# Mutating a minibinder against bacterial NADH-quinone oxidoreductase

The starting design is a helical minibinder of 67 residues that finds no reliable position on its target, a bacterial NADH-quinone oxidoreductase (possibly a single domain of it). All structures and binding outcomes here are predictions, with no affinity measurements behind them.

Target sequence: MPAPETAMMINVDAPKAAETCLKLRESGFSVLTMLTAKCKDDGFEMVYMLDNWETRERVFVFAFLSAHDPKIRSLTPDWEAADWLEREVYDMFGITFEGHPNLKRIITPENFTGHPLRKDFTDTD

Starting binder: MNEKLLKLIKMEGVSIRALLIFIYKESESEEEALEMMEIVKKNVKLSDEDKRIVEDWKEFFKIYFNR

A model of the two together, with the target as the first chain:
């Protein structure tokens, strides 16, 4: 566990998020501790938390996705640790991870309609 | 609100991460997020790995809401 001190925060364009994370991995941030999203008024905010356990440093990468057809490059082909994290985000928000080898729901049943953490989700589903 | 969180907790196969993502979505302060995390702790049996995930998210909330 890295120390709970000041973390670096990087905002990137969505098309550059995966390459940014992979470059950070190469520089020593080799632990993918968090990959998640937040529903915003006009889209989604992707959040990646990367840790360097040797130096006890932490970096947050933020990327915004538009509400229309939200999609972003998957880390999974290059970073196996992303697999289940991306599937959770897909299941909850409907964000598509391009290139993910097996992007299927893991939390809700397969016949479940909708994505429960989107702002437009209704309980009738 | 806590009713939606309790509904998610009852969903079969729901992960601790999905619950924490919901808390992140709904909370507007670190205090609110921690309050909701206590509800999860009271209603969900947490494995050792789940407890580590909860601690990582607690640090995230601290940083995120105080930036």
């Amino acid at each position: 566990m890295p120390a709970p001190e000041t973390a670096m925060m990087i905002n990137v364009d969505a098309p550059k998020a995966a390459e940014t994370c992979l470059k950070l991995r190469e520089s020593g941030f080799s632990v993918l501790t968090m990959l998640t999203a937040k529903c915003k008024d006009d889209g989604f905010e992707m959040v990646y938390m990367l840790d360097n356990w040797e130096t006890r440093e932490r970096v947050f990468v933020f990327a915004f996705l538009s509400a229309h057809d939200p999609k972003i490059r998957s880390l999974t082909p290059d970073w196996e640790a992303a697999d289940w994290l991306e599937r959770e985000v897909y299941d909850m928000f409907g964000i598509t991870f391009e290139g993910h080898p097996n992007l299927k729901r893991i939390i809700t049943p397969e016949n479940f309609t909708g994505h429960p953490l989107r702002k437009d989700f209704t309980d009738t589903d | 609100m806590n009713e939606k969180l309790l509904k998610l907790i009852k969903m079969e196969g729901v992960s601790i991460r999905a619950l924490l993502i919901f808390i992140y979505k709904e909370s507007e302060s670190e205090e609110e997020a921690l309050e909701m995390m206590e509800i999860v702790k009271k209603n969900v049996k947490l494995s050792d790995e789940d407890k580590r995930i909860v601690e990582d998210w607690k640090e995230f909330f601290k940083i995120y809401f105080n930036r």

Each mutant is made from the baseline, the best design so far, and compared with it.

## K7E

Q: What does reversing the charge of binder Lys7, in helix 1, do?

A: K7E leaves computed binding about the same and is not kept. Glu7 makes no lasting contact with the target, which may be why its charge matters little.

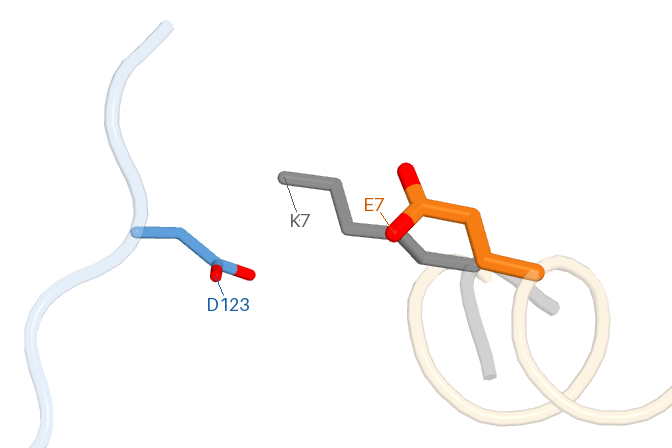
K7E near target Asp123, with the old side chain in gray, the new one in orange and the target's residues in blue. Each close-up shows one of several predicted models, with close polar atoms joined by dashes; a bond that most other predictions lack is treated as absent in the text.

## A18S

Q: Does adding a hydroxyl to binder Ala18, in helix 2, matter?

A: A18S comes out about level in the prediction, so alanine stays. Serine can form hydrogen bonds, but the binder's placement remains too uncertain to identify a partner.

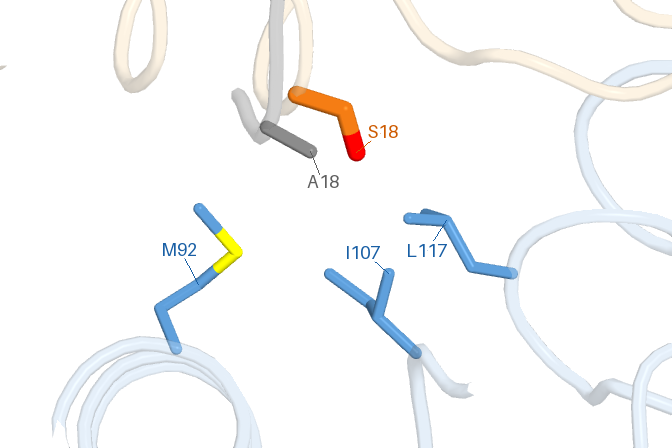
A18S with target Met92, Ile107 and Leu117.

## A18S and D56L

Q: What if A18S comes with leucine in place of binder Asp56, in helix 4?

A: The calculation shows no real preference, and neither mutation is kept. D56L trades a negative charge for a hydrophobic side chain, yet no dependable binding arrangement emerges.

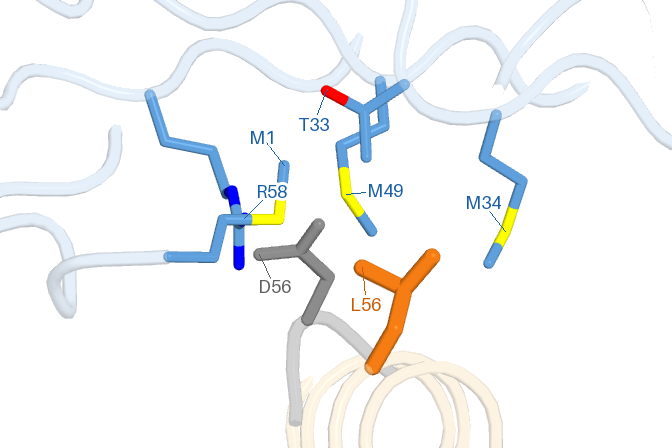
D56L with target Thr33, Met34, Met49 and Arg58.

## W57Y

Q: How does a smaller aromatic fare at binder Trp57, in helix 4?

A: W57Y is expected to leave affinity much as it is, and tryptophan stays. With neither version reliably docked, the contacts of the two rings cannot be compared.

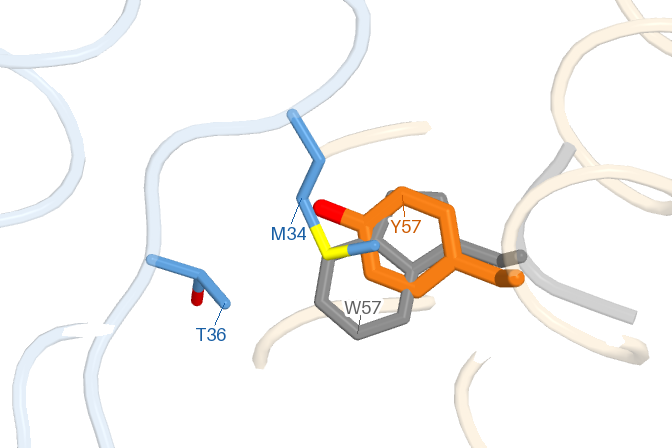
W57Y with target Met34 and Thr36.

## I63L

Q: What follows from moving the side-chain branch of binder Ile63, in helix 4?

A: Computed binding hardly moves with I63L, which is set aside. Leucine preserves size and hydrophobicity, and the binder's position is still unresolved.

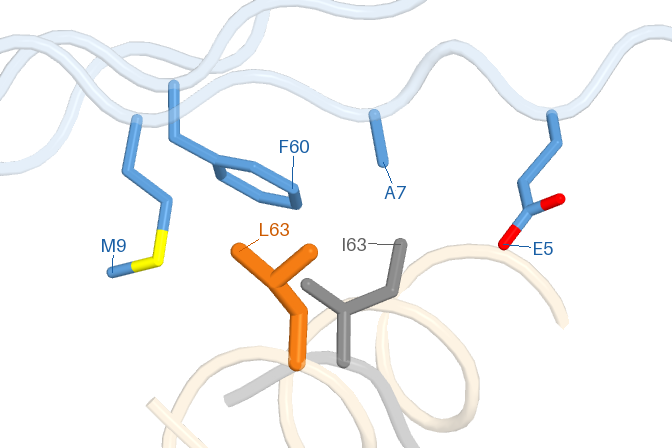
I63L with target Ala7, Met9 and Phe60.

## K7A, A18G and E59Q

Q: What happens when binder Lys7 and Ala18 are trimmed and Glu59, in helix 4, becomes an amide?

A: K7A, A18G and E59Q together roughly tie with the baseline in the prediction and are not kept. Binder Gln59 hydrogen-bonds to target Arg58, while binder Ala7 and Gly18 have no persistent partners. The bond may add little, or glycine's tendency to loosen helices may offset it.

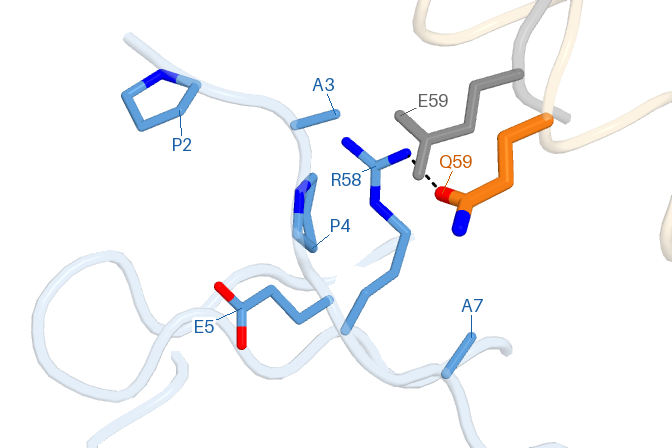
E59Q with target Pro4, Ala7 and Arg58.

## F22M, D56T and R67I

Q: How does the binder respond to F22M in helix 2, D56T in helix 4 and R67I at its C-terminus?

A: This mutant comes out behind in the prediction and is dropped. It removes an aromatic ring and two charges, but neither design docks convincingly, so contacts cannot explain the loss.

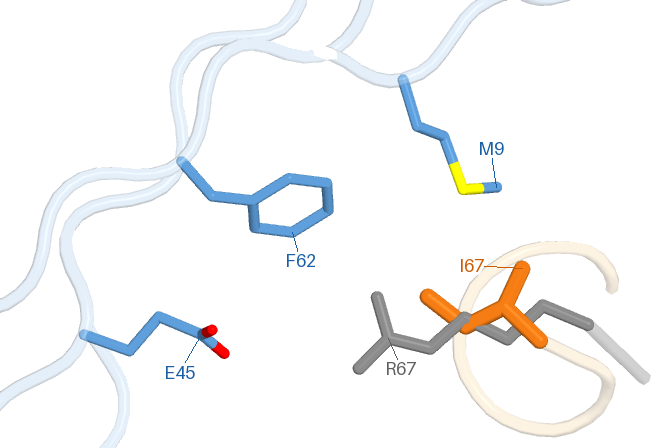
R67I with target Met9, Glu45 and Phe62.

## E59H

Q: What does histidine do in place of binder Glu59?

A: E59H is expected to enhance affinity and becomes the baseline. The binder now has a defined position, with His59 resting against target Ala3 and Pro4 and hydrogen-bonding to the Pro4 backbone and to target Arg58. Glutamine also reaches Arg58, in a mutant with no net gain, so the ring's packing and backbone bond may make the difference.

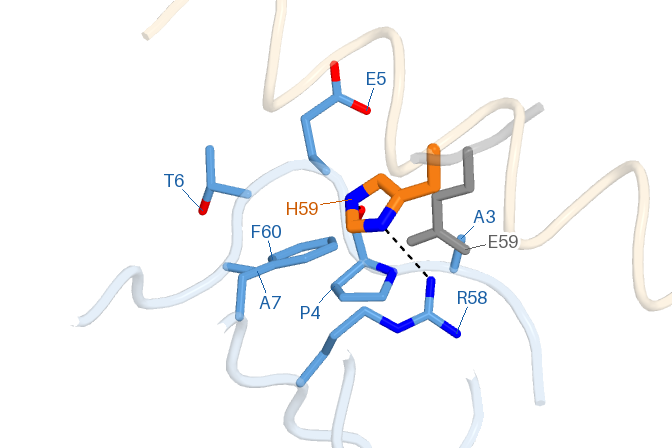
E59H with target Ala3, Pro4, Arg58 and Phe60.

## I21Y and F60E

Q: What comes of tyrosine at binder Ile21, in helix 2, with glutamate at binder Phe60, in helix 4?

A: Computed binding goes down with I21Y and F60E, and both are discarded. In the baseline, binder Ile21 lies against target Phe93 and Leu117, and binder Phe60 nestles among target Met34, Val47, Phe60 and Phe62. The mutant loses its defined position. A charge in that hydrophobic patch is probably costly, and tyrosine may crowd its own site, but neither effect is isolated.

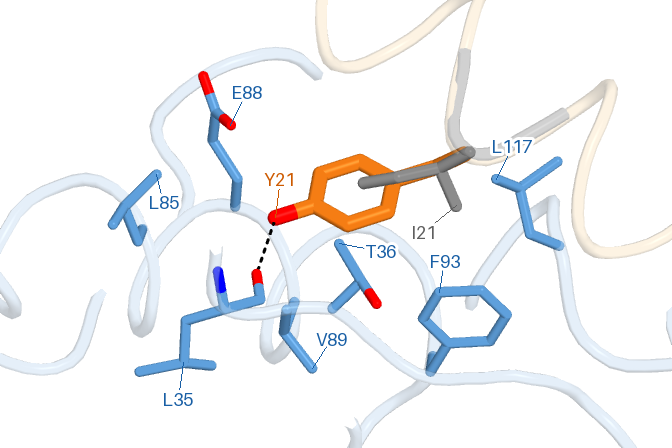
I21Y with target Glu88, Val89, Phe93 and Leu117.

## I63V

Q: What does shortening binder Ile63 by one carbon do?

A: I63V is favored by the calculation and joins E59H in the baseline. Isoleucine touches target Thr6, Met9 and Phe60, whereas valine keeps only Met9 and Phe60. Binder His59 also lets go of target Ala3. Lost contacts do not readily explain a gain, though the smaller side chain may let the helix sit more comfortably on the target's strands.

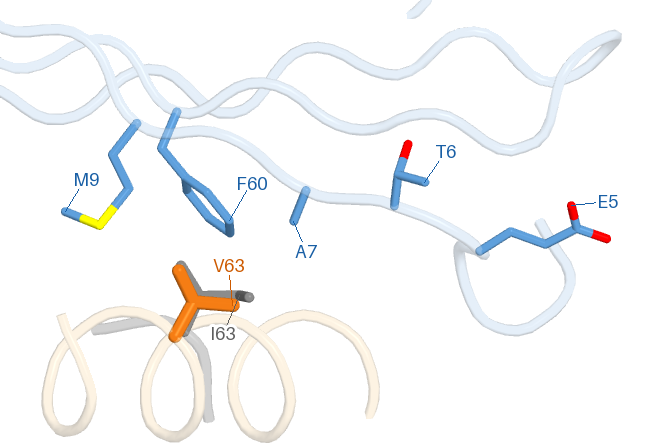
I63V with target Thr6, Met9 and Phe60.

## K25E and F60L

Q: What if binder Lys25, in helix 2, reverses its charge while binder Phe60 becomes leucine?

A: K25E and F60L come out ahead in the prediction, and both are carried forward. Lys25 hydrogen-bonds to the backbone of target Arg118. Glu25 instead touches target Cys39, bonds to its backbone, and uses its own backbone to bond to target Lys38. Binder Leu60 retains target Met34, Phe60 and Phe62 but gives up Val47.

Elsewhere, binder Tyr64 gains packing with target Lys38 and a hydrogen bond to Lys40. Binder Tyr24 loses target Ala37 and Glu45, and binder Asp56 no longer sits near the like charge of target Asp51. This suggests a broader resettling, for which neither mutation can take sole credit.

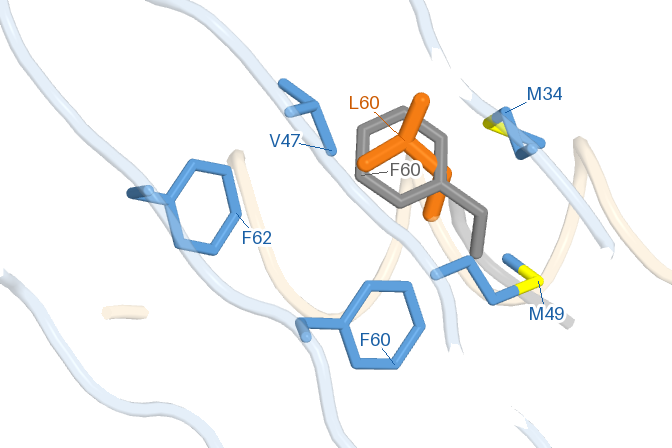
F60L with target Met34, Val47, Phe60 and Phe62.

## R67Y

Q: How does tyrosine compare with arginine at the binder's last position?

A: R67Y is expected to reduce affinity, so Arg67 stays. Both side chains touch target Met9, but only arginine forms a salt bridge with target Glu45. Losing that bridge apparently costs more than is gained by removing a positive charge near target Lys40.

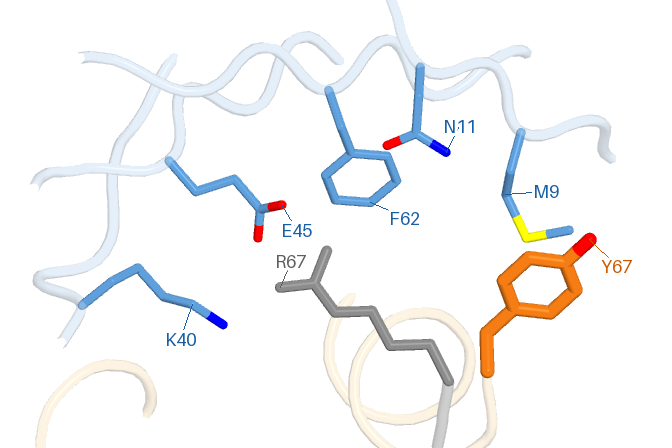
R67Y with target Met9, Lys40 and Glu45.

## G13S and L60W

Q: What happens with serine at binder Gly13, in a loop, and tryptophan at binder Leu60?

A: Computed binding goes down sharply with G13S and L60W, and neither is kept. Unlike glycine, Ser13 touches target Ile107 and bonds to its backbone. Trp60 adds target Val47 to leucine's partners, and binder Ser15 gains a hydrogen bond to target Glu88.

However, binder Glu25 loses its backbone bond to target Lys38, and binder Asp56 leaves target Met49. The bulky indole may wedge the binder out of position, or the loop may need glycine's flexibility. New contacts alone do not ensure a better predicted fit.

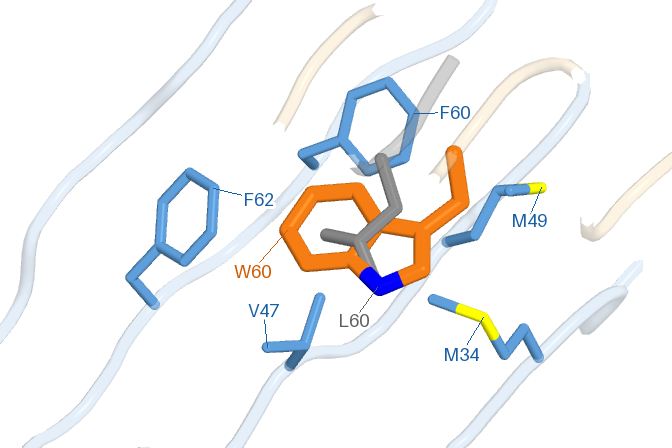
L60W with target Met34, Val47, Met49, Phe60 and Phe62.

## K7E on the docked binder

Q: Does the charge of binder Lys7 matter now that the binder has a defined position?

A: K7E again makes little difference to predicted affinity and is left out. Neither lysine nor glutamate steadily touches the target. Binder Tyr24 gains contact with target Ala37, and the backbone of binder Ser27 bonds to target Lys38, without evident benefit.

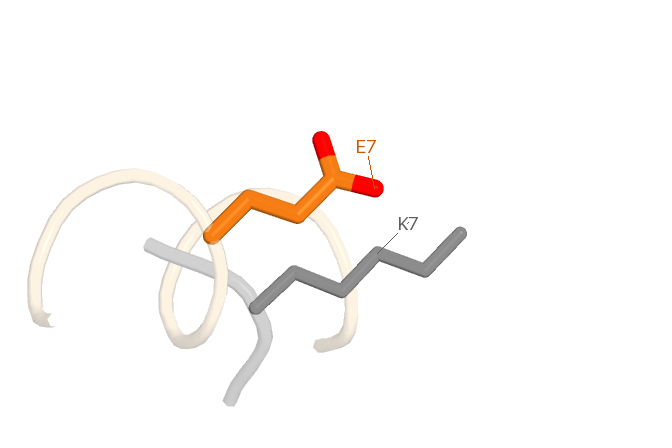
K7E, with no target residue near enough to draw.

## M11R, A18S and Y24F

Q: What is the effect of M11R in a binder loop together with A18S and Y24F in helix 2?

A: The calculation favors this mutant, and all three mutations enter the baseline. Binder position 11 has no stable target contact before or after, while Ser18 only grazes target Met92. Binder Phe24 keeps tyrosine's packing with target Lys38 and Val47 and its backbone bond to Lys38, and adds target Thr36 and Ala37. Binder Ser27 gains a backbone bond to target Lys38, binder Tyr64 touches and hydrogen-bonds to target Glu45, and binder Arg67 is no longer close to target Lys40.

Removing the hydroxyl plausibly lets the ring lie closer to the strand, although Y24F is not tested alone.

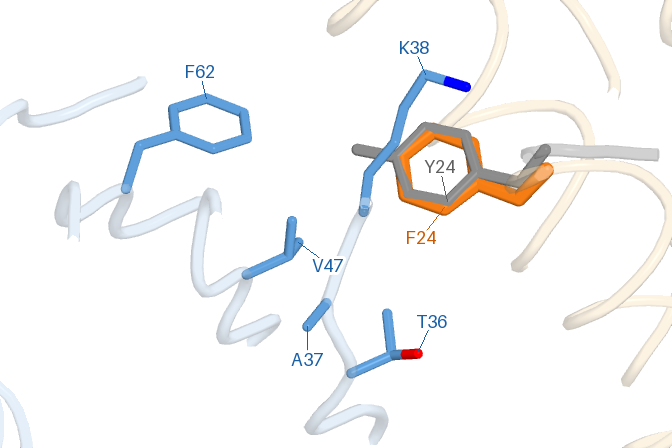
Y24F with target Thr36, Ala37, Lys38 and Val47.

## K7E and R52Q

Q: What if K7E is paired with glutamine at binder Arg52, in helix 4?

A: K7E and R52Q leave computed binding essentially unchanged and are not adopted. Glu7 stays off the interface. Arg52 just brushes target Met1, whereas Gln52 hydrogen-bonds to its backbone. Binder Arg17 gains a salt bridge with target Glu88 and binder Arg67 a bond to target Asn11, but binder Tyr64 loses its bond to target Glu45. These polar exchanges may roughly cancel.

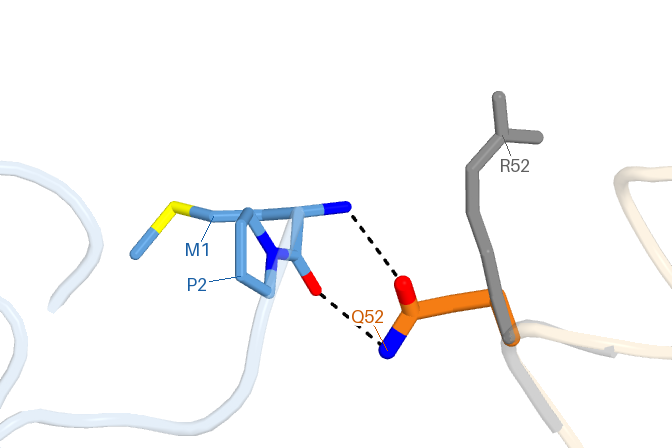
R52Q with target Met1 and Pro2.

## K7E and K42E

Q: What does reversing the charges of binder Lys7 and Lys42, in helices 1 and 3, do?

A: K7E with K42E comes out about even in the prediction, so the baseline stands. Neither position holds a target contact before or after. The salt bridge from binder Arg17 to target Glu88 reappears, again with no clear gain.

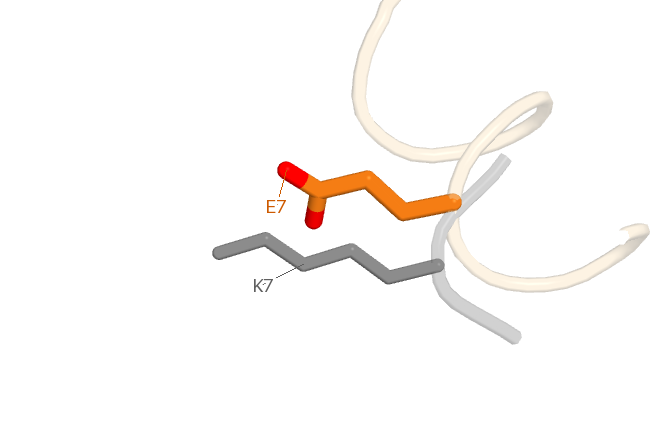
K7E, with no target residue within drawing distance.

## What this target wants from a binder

The best design carries M11R, A18S, Y24F, K25E, E59H, F60L and I63V. It comes out far ahead of the start in the prediction, with a confidently modelled interface.

Final binder: MNEKLLKLIKREGVSIRSLLIFIFEESESEEEALEMMEIVKKNVKLSDEDKRIVEDWKHLFKVYFNR

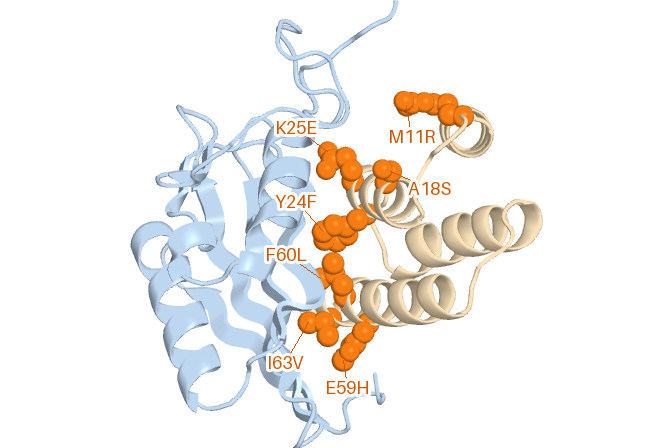
The final complex, with the target in pale blue, the binder in pale orange and the side chains that differ from the start as orange spheres.

The predictions favor a hydrophobic face on helix 4, laid across the target's strands. Binder Leu60 meets target Met34, Val47 and Phe60, and binder Val63 meets target Phe60 and Phe62, so compact aliphatic side chains appear to suit both positions. Aromatics flank them: binder Trp57 on target Met34 and Thr36, binder Tyr64 on target Lys38, Glu45 and Phe62, and binder Phe65 on target Lys38.

Helix 2 adds an aliphatic Ile21 against target Phe93 and Leu117, and an aromatic Phe24 along target Thr36 to Lys38. The backbones of binder Phe24, Glu25 and nearby Ser27 hydrogen-bond to target Lys38, and Glu25 also bonds to the backbone of target Cys39.

Around this core, the predictions favor matched polar groups. Target Arg58 takes a hydrogen bond with binder His59 and a salt bridge with binder Asp56. Target Glu45 pairs with binder Arg67, while binder Tyr64 hydrogen-bonds to target Lys40 and Glu45.

The calculation disfavors the mutants that remove binder Arg67. It also disfavors those with glutamate or tryptophan at binder position 60, although the accompanying I21Y and G13S may share the blame. Charge reversals away from the interface, at binder positions 7 and 42, offer little predicted benefit.